# Recognition of an Mrr-like N-terminal domain by an antibody Fv

A surface rich in charge poses a difficult problem for a binder. Its polar groups are already well served by water, and covering them pays only if the binder replaces those interactions or buries enough nonpolar surface in return. The target here, a restriction system protein Mrr-like N-terminal domain-containing protein from Pseudomonadota, presented such a site. Its helices and loops mixed acidic and basic side chains with a tryptophan, a few aliphatic groups and the open backbone of a glycine pair.

Target sequence: MQDYDLPQIAIDELIRLAKEVGTPIEDRPEFQILWDERLIMGGDKKRVHITQRGKSWLQRRGFIPS

Starting Fv: VH: QVQLQESGPGLVKPSETLSLTCTVSGGSVNSRNSDLGWIRQPPGKGLEWIGSIYNRDDEIYNPSLKSRVTISVDTSKNQFSLKMNSMTAADTAVYYCARFELLRLRSSGFSYALFPLYWGQGTLVTVSS VL: QSALTQPPSVSGAPGQRVAISCTGSSANTDLKDSLHWYQQLPRTAPKLLIYGTDGRPSGVPDRFSGSQSGTSASLVITGLQPEDEADYFCQSLEVINELHVFGTGTKVTVL

Predicted starting complex, target first:
């Protein structure tokens, strides 16, 4: 069960990445949990993508539709 | 050293279900930095990823196979499995289990590489009447 | 389905340089840091040779190197040795759909 909180700035970023394709992400300590929990992925920090796990995290909490 | 070993039948009849098991030693099936998966290679041909499972419950499958494939984990035996329904002659291949490692390429800001690092030796599965 | 295209074969004499290309479709245009190379000796499992485009694991000789430009990557073998005769596969994670994709494979022959 993915029962953990994200900082609000990380939630906002995850929502943005759910709506966009391959965009840059700032290097912030608040975003570390997004990488650690496999909510985002990318081979180049200029082209970061939300994962299916990240989409599921948002969907279960009502931030985006199923 | 992490080691993987496939087990299961070498011969499957058409339309039947293939069931393979991979036993992991020197590491746990419950690693947060790895995925467990299956890759196959028809004789004389290239490699085809079948599917992977992360954290026992986050499954991703090759779209061409998704309708007939299931990967599952048995943590008590430190094993993971492949079931593939409706086997045909086209499914004859060497089947590898693999552990995909998540490598952090930079300390911050960063990108990850997820790739099959540890492989079993492979087991030939022939689909024949 | 995404694909990674490689030449079917390349050859060289001992001591020579050979290069193997790996070219992605438009769906794989972002191969940066996510392209890996494997060596497969006959009747064996593939073995990691290069990770993240140009990273070399411990135990892999420095005559193996990797590079990438755009949608294309290259594995270079310098000082070709008889034991380098094998099949070579590139592999990437297509990150949008989280799909693992293998190249078509290249047989290296040492003359």
């Amino acid at each position: 069960m993915q029962d953990y909180d994200l900082p609000q700035i990380a939630i906002d970023e995850l929502i943005r990445l759910a709506k966009e394709v391959g965009t840059p992400i700032e290097d912030r300590p608040e975003f570390q949990i997004l990488w650690d929990e496999r909510l985002i992925m990318g081979g180049d920090k200029k082209r970061v993508h939300i994962t299916q796990r990240g989409k599921s995290w948002l969907q279960r909490r009502g931030f985006i539709p199923s | 050293q992490v080691q993987l070993q496939e087990s299961g039948p070498g011969l499957v009849k058409p339309s039947e279900t293939l069931s393979l098991t991979c036993t992991v030693s020197g590491g746990s099936v419950n690693s947060r930095n790895s995925d467990l998966g299956w890759i196959r290679q028809p004789p004389g041909k290239g490699l085809e990823w079948i599917g992977s499972i992360y954290n026992r419950d986050d499954e991703i499958y090759n779209p061409s196979l998704k309708s007939r494939v299931t990967i599952s984990v048995d943590t008590s035996k430190n094993q993971f499995s492949l079931k593939m329904n409706s086997m045909t002659a086209a499914d004859t291949a060497v089947y590898y289990c693999a552990r995909f490692e998540l490598l952090r390429l930079r300390s911050s800001g960063f990108s990850y590489a997820l790739f099959p690092l540890y492989w079993g030796q492979g087991t030939l599965v022939t689909v024949s009447s | 389905q995404s694909a990674l295209t490689q030449p079917p074969s390349v050859s060289g004499a001992p001591g020579q340089r050979v290069a193997i290309s790996c070219t992605g479709s438009s769906a794989n245009t972002d191969l940066k840091d996510s392209l890996h190379w494997y060596q497969q000796l006959p009747r064996t499992a593939p073995k990691l040779l290069i990770y993240g485009t140009d990273g070399r694991p411990s135990g892999v000789p420095d005559r193996f190197s990797g590079s990438q430009s755009g949608t294309s990557a290259s594995l270079v073998i310098t000082g070709l040795q008889p034991e380098d005769e094998a099949d070579y596969f590139c592999q990437s994670l297509e990150v949008i759909n989280e799909l693992h994709v293998f190249g078509t494979g290249t047989k290296v022959t040492v003359l």

All structures, and every verdict on whether a mutation strengthened, weakened or maintained binding, came from computation and not from measurement. HC and LC mark residues of the antibody's heavy and light chains, and unprefixed residues belong to the target. Numbering is sequential along each chain. Each mutant was made from, and compared with, the best design up to that point, called the reference.

In the starting model, HC R32 paired with E37, HC D35 with R38, and HC D58 with R53. CDR-H3 covered W35, while CDR-L3 lay along H49, T51 and Q52.

## 1. HC F110S

HC F110S left predicted binding about the same. The phenylalanine in CDR-H3 had rested against Q32 and W35, and serine retained only the W35 contact. The ring apparently contributed little in this pose. The starting design remained the reference.

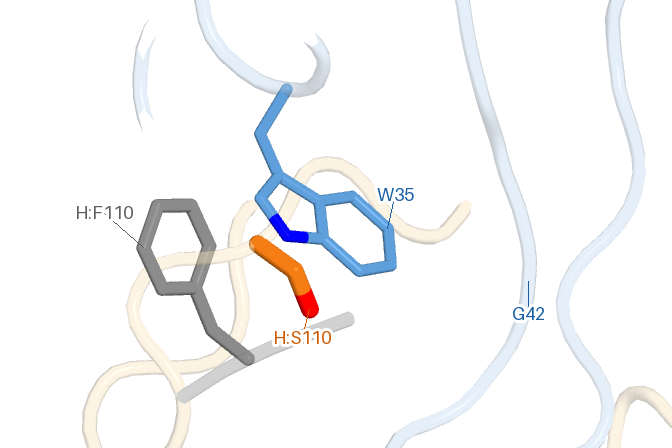
HC F110S beside W35 and G42, with the old binder laid onto the new pose, the old side chain in gray, the new one in orange and target residues in blue. Throughout, dashed lines are the polar contacts of just the one model drawn; a bond that most other predictions lack is treated as absent in the text.

## 2. HC Y54F

HC Y54F produced a large predicted gain. Tyrosine at this CDR-H2 position had lain against R38 and R53, and phenylalanine kept those contacts while also reaching E37. The pose shifted, bringing a backbone hydrogen bond from HC N33 to R38, contact between HC L102 and W35, and a salt bridge from HC R104 to D27.

A hydroxyl is costly to bury without a partner, so its removal may have let the ring settle against the hydrocarbon portions of the charged side chains. This mutant became the reference.

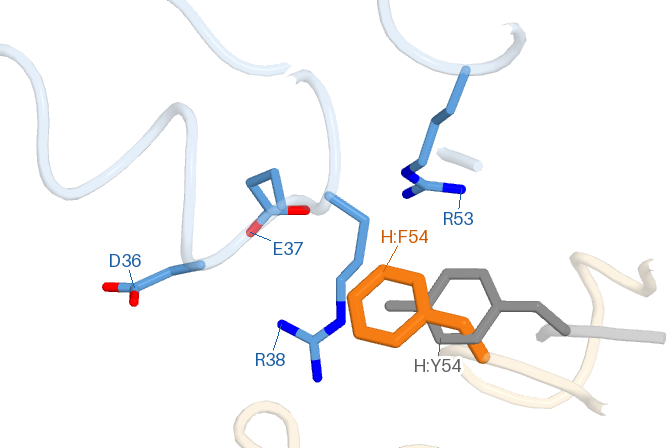
HC Y54F with D36, E37, R38 and R53.

## 3. LC L31T/V95Q

The LC L31T/V95Q mutant was predicted to bind worse. LC L31 had only grazed H49, and threonine made no lasting contact. In CDR-L3, glutamine exchanged valine's packing against H49 for contact with G42 and a hydrogen bond to the G43 backbone.

The pose moved, and although HC R104 gained a salt bridge to D36, the contacts of HC N33 with R38, HC F54 with E37 and HC L102 with W35 disappeared. Those losses may have outweighed the new polar bonds, but neither mutation could be blamed alone. Both were dropped.

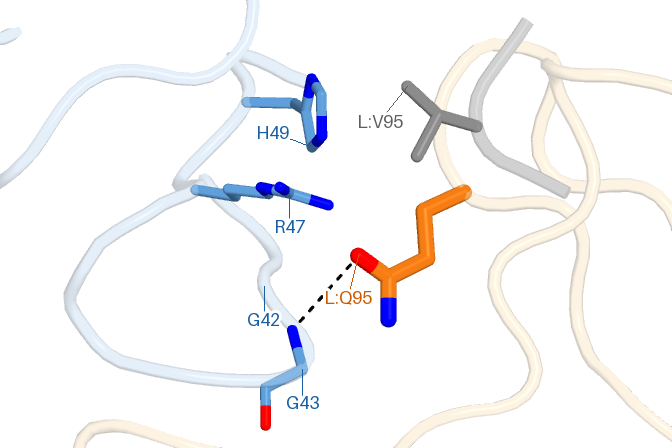
LC V95Q with G42, G43, R47 and H49.

## 4. LC K32D

LC K32D came out level in the prediction and was not retained. The CDR-L1 lysine had brushed G43, and aspartate stayed at the fringe of G42, G43 and D44. Elsewhere, HC L114 met R38. Tolerance of a charge reversal suggested that this side chain remained largely in water.

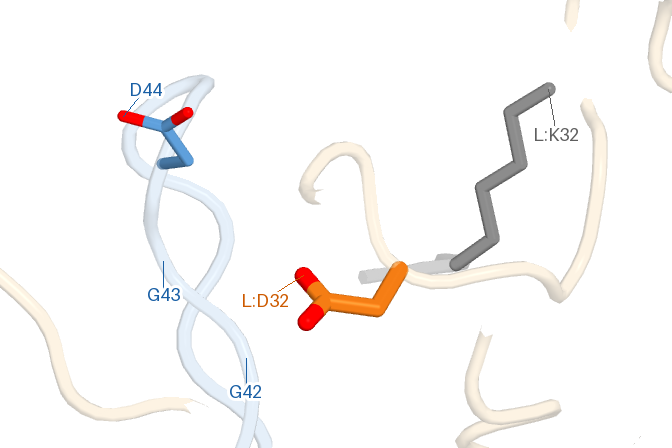
LC K32D near G42, G43 and D44.

## 5. LC S34D

Neither a predicted gain nor a loss followed from LC S34D. Serine had made glancing contact with G43 and D44, whereas aspartate sat against G43. Any benefit of the closer fit may have been offset by placing a carboxylate near the acidic D44. The reference stood.

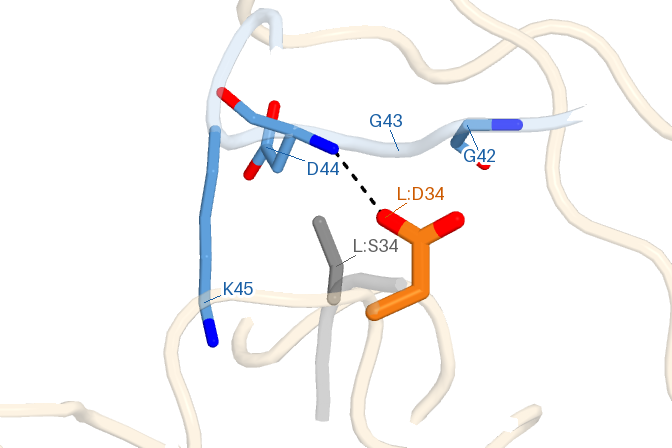
LC S34D beside the target loop from G42 to K45.

## 6. HC F110S

Made again, now alongside HC F54, HC F110S gave a poorer predicted binder. In the shifted pose, HC F110 had packed against I25, D27 and W35, while serine only skimmed D27 and K45. HC D57 gained a hydrogen bond to the M1 backbone, and LC D30 met R47 but also approached the like charge of D44.

The mutation tolerated in mutant 1 was now costly, probably because the ring had acquired a more useful seat. Phenylalanine was kept.

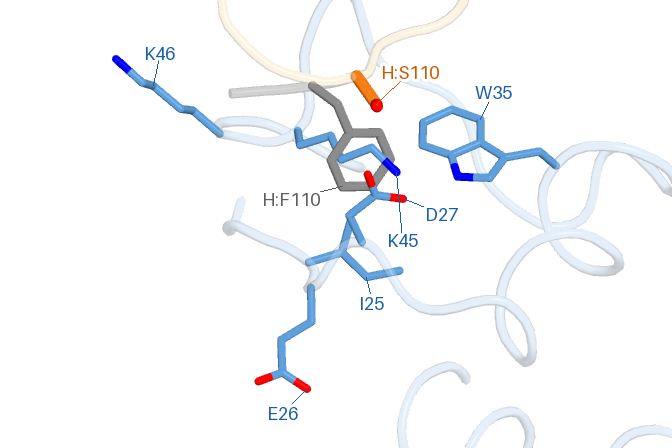
HC F110S with I25, D27, W35 and K45.

## 7. HC R104H/LC S34H

HC R104H/LC S34H came out behind in the prediction. Histidine, shorter than arginine and mostly uncharged, lost the salt bridge from HC position 104 to D27. LC H34 lay against G42 and G43 and hydrogen-bonded to the G43 backbone. As the pose shifted, HC F110 reached K45, but HC N33 lost its bond to R38 and HC L102 left W35.

The broken ion pair was a plausible cause, although the mutations were not tested separately. Neither was carried forward.

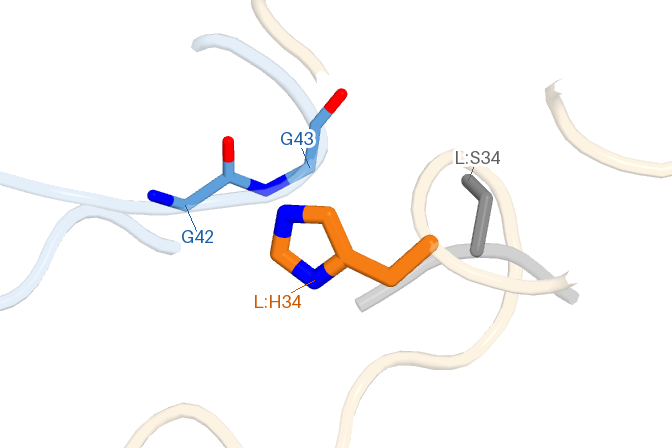
LC S34H with G42 and G43, the old binder laid onto the new pose.

## 8. HC N55E

HC N55E brought a predicted loss and was discarded. The CDR-H2 asparagine had been in marginal contact with M1 and R53. Glutamate formed no salt bridge with that arginine and found no other stable partner, while the HC N33 backbone bond to R38 was lost. These small changes did not fully explain the result.

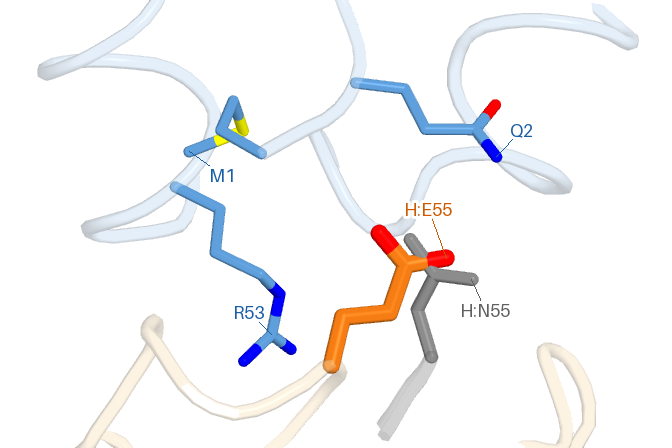
HC N55E near M1, Q2 and R53.

## 9. HC N33A

With HC N33A, predicted binding was essentially unchanged. The hydrogen bond from this CDR-H1 residue to R38 survived, as suits a bond made through the backbone, and LC D30 gained packing and a salt bridge with R47. The amide side chain seemed dispensable, but its removal offered no advantage and was not adopted.

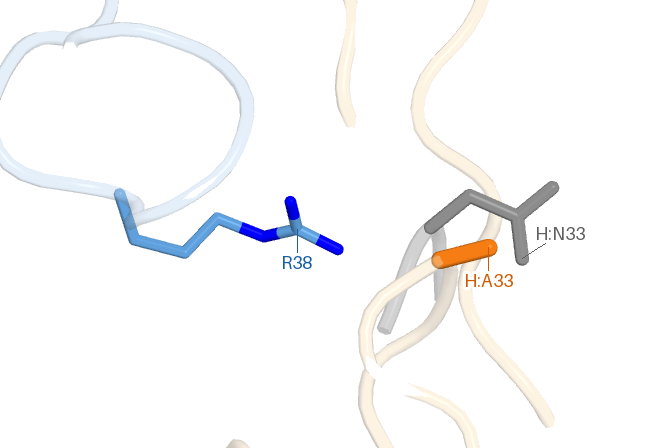
HC N33A beside R38.

## 10. HC F110I

The HC F110I mutant was predicted to bind about as well as the reference, which stayed in place. Isoleucine held I25 and D27 but gave up W35. Taken with the serine mutants, this suggested that in the current pose the position needed nonpolar bulk against I25 and D27, though not necessarily an aromatic ring.

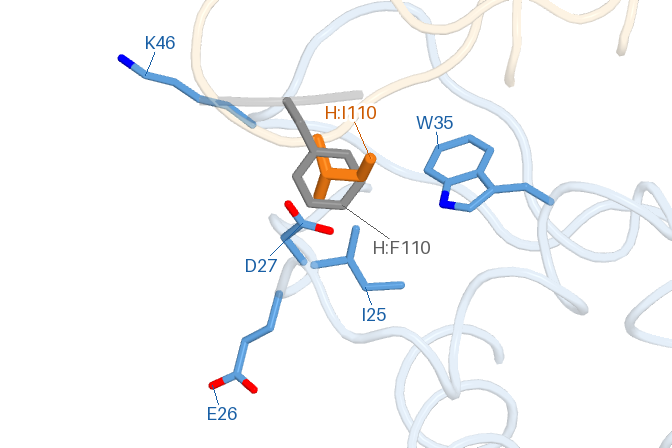
HC F110I with I25, E26, D27 and W35.

## 11. LC V95L/E98I

LC V95L/E98I came out ahead in the prediction. Where valine had contacted H49, the longer leucine lay against M41 and G42. Isoleucine preserved glutamate's contact with T51 and added R38. The hydrogen bond from LC E98 to the Q52 backbone disappeared, but LC I96 now bonded to Q52, backbone to backbone. The HC N33 bond to R38 was lost, so it was evidently not essential.

CDR-L3 thus appeared to gain nonpolar packing while keeping a partner for the Q52 backbone. The share due to each mutation was unknown, and both passed into the new reference.

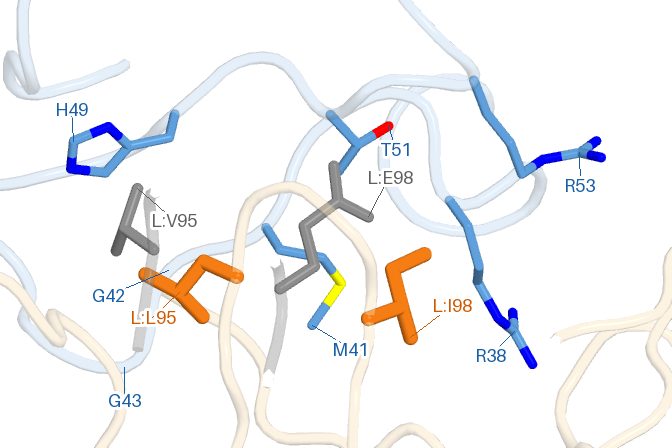
LC V95L/E98I with R38, M41, G42, H49 and T51.

## 12. HC F54W/D58Y

A predicted loss followed from HC F54W/D58Y, and the pair was set aside. Tryptophan covered E37, R38 and R53, as phenylalanine had. Tyrosine still touched R53 but could not reproduce aspartate's salt bridge, and LC I98 lost contact with R38. The missing charge pair was a likely cause, although crowding by the larger indole could not be excluded.

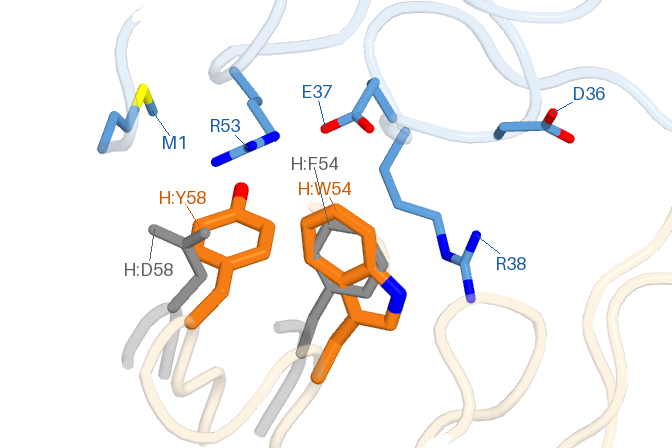
HC F54W/D58Y with E37, R38 and R53.

## 13. HC D57F/G109Y

HC D57F/G109Y made no appreciable difference to predicted binding. Faint contacts became closer packing, with HC F57 against M1 and HC Y109 against K45. A chain terminus and a loop lysine are often mobile, which may explain why covering them earned nothing. Neither ring was retained.

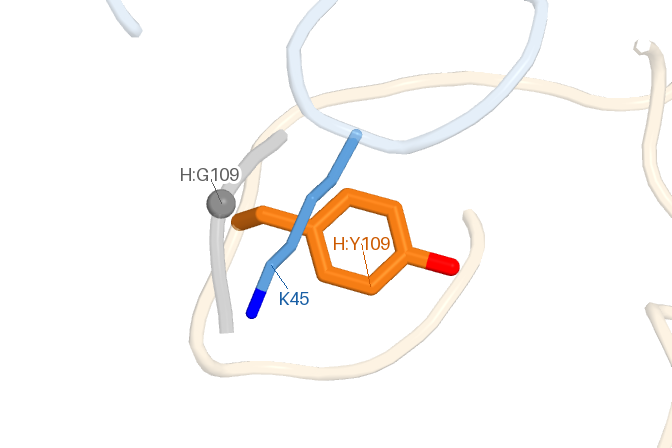
HC G109Y beside K45.

## 14. LC K32V

LC K32V gave a comparable predicted binder, leaving the reference as it was. Lysine had just reached D44, and valine lay equally lightly against R47. HC L105 gained contact with G43, and HC S111 hydrogen-bonded to that residue's backbone, without evident benefit. As in mutant 4, LC position 32 behaved as peripheral.

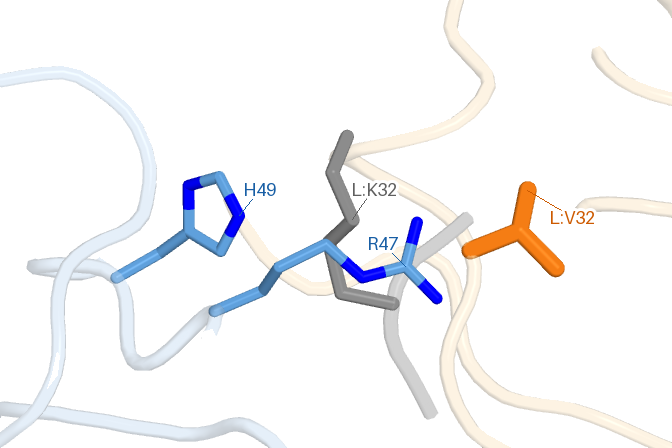
LC K32V near R47 and H49.

## 15. HC G109R

The prediction placed HC G109R on a par with the reference. Glycine had scarcely reached K45, whereas arginine formed a salt bridge with D44, and the neighbouring HC F110 lost contact with W35. An ion pair at an interface's edge often does little more than repay the water it displaces, which may have been the case here. Glycine stayed.

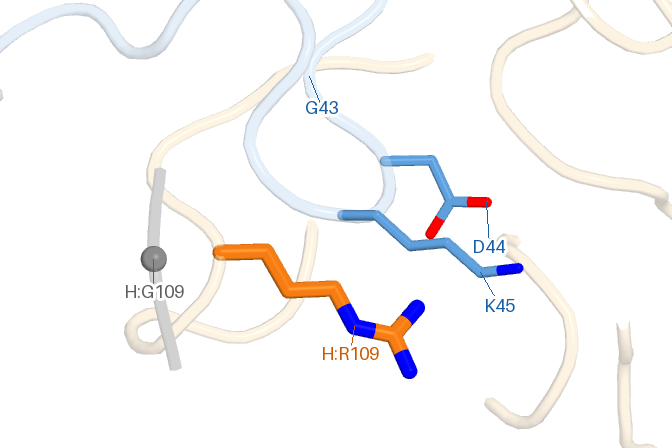
HC G109R with G43, D44 and K45.

## 16. HC D58W

HC D58W was a poorer predicted binder and was not kept. Tryptophan spread over R38 and R53 at the expense of aspartate's salt bridge. HC D57 took up pairing with R53, HC L105 met G43, and HC S111 bonded to the G42 backbone, but these did not compensate. Together with mutant 12, the result suggested that this position suited a small acid better than a large aromatic group.

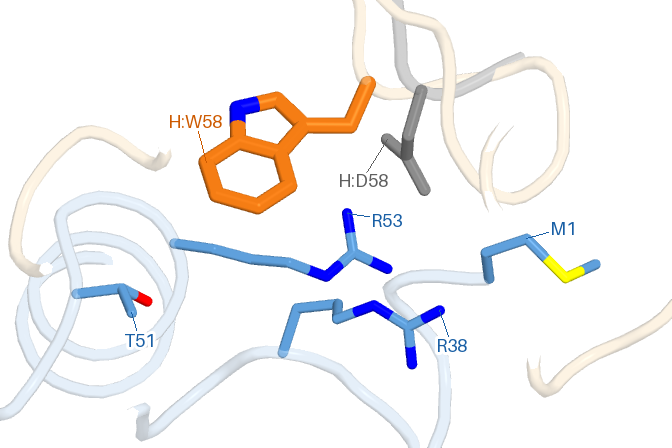
HC D58W with M1, R38, T51 and R53.

## The resulting design

The best design overall was mutant 11, which carried HC Y54F and LC V95L/E98I. It was predicted to bind far better than the starting Fv, and its interface was modelled with confidence.

Final Fv: VH: QVQLQESGPGLVKPSETLSLTCTVSGGSVNSRNSDLGWIRQPPGKGLEWIGSIFNRDDEIYNPSLKSRVTISVDTSKNQFSLKMNSMTAADTAVYYCARFELLRLRSSGFSYALFPLYWGQGTLVTVSS VL: QSALTQPPSVSGAPGQRVAISCTGSSANTDLKDSLHWYQQLPRTAPKLLIYGTDGRPSGVPDRFSGSQSGTSASLVITGLQPEDEADYFCQSLELINILHVFGTGTKVTVL

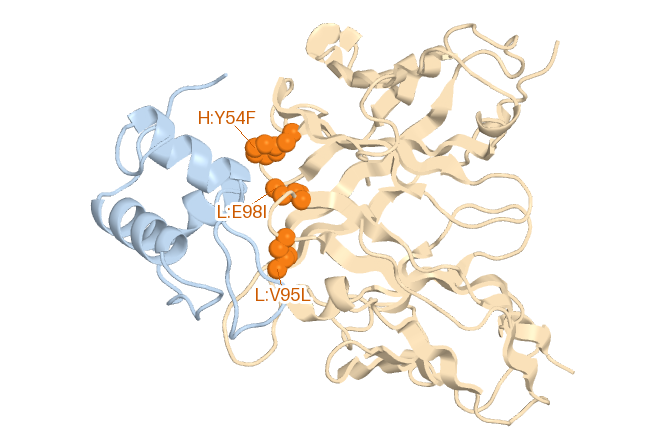
The final complex, with the target in pale blue, the binder in pale orange and the side chains that differ from the start as orange spheres.

## What the site asked of a binder

The predictions favored nonpolar packing combined with matched charges. HC position 54 was best served by phenylalanine, a ring without a hydroxyl, against E37, R38 and R53. HC L102 and HC Y112 covered W35, and in the final pose HC position 110 called for a bulky hydrophobe, phenylalanine or isoleucine, against I25 and D27. In CDR-L3, the aliphatic LC L95 and LC I98 were favored as a pair, reaching M41, G42, R38 and T51.

Around this packing, HC R32 paired with E37, HC D35 with R38, HC D58 with R53, and HC R104 with D27. Of these, only the acid at HC position 58 was probed by a single mutation. LC D33 and LC I96 supplied hydrogen bonds to the target backbone at G43 and Q52.

The predictions disfavored an aromatic replacement for HC D58, serine at HC position 110 once the ring was seated, and glutamate at HC position 55. Double mutants that gained a bond to G43 while displacing established heavy-chain contacts also fell behind. Extra rings or charges at the margins, at HC positions 57 and 109 or LC position 32, brought no predicted gain.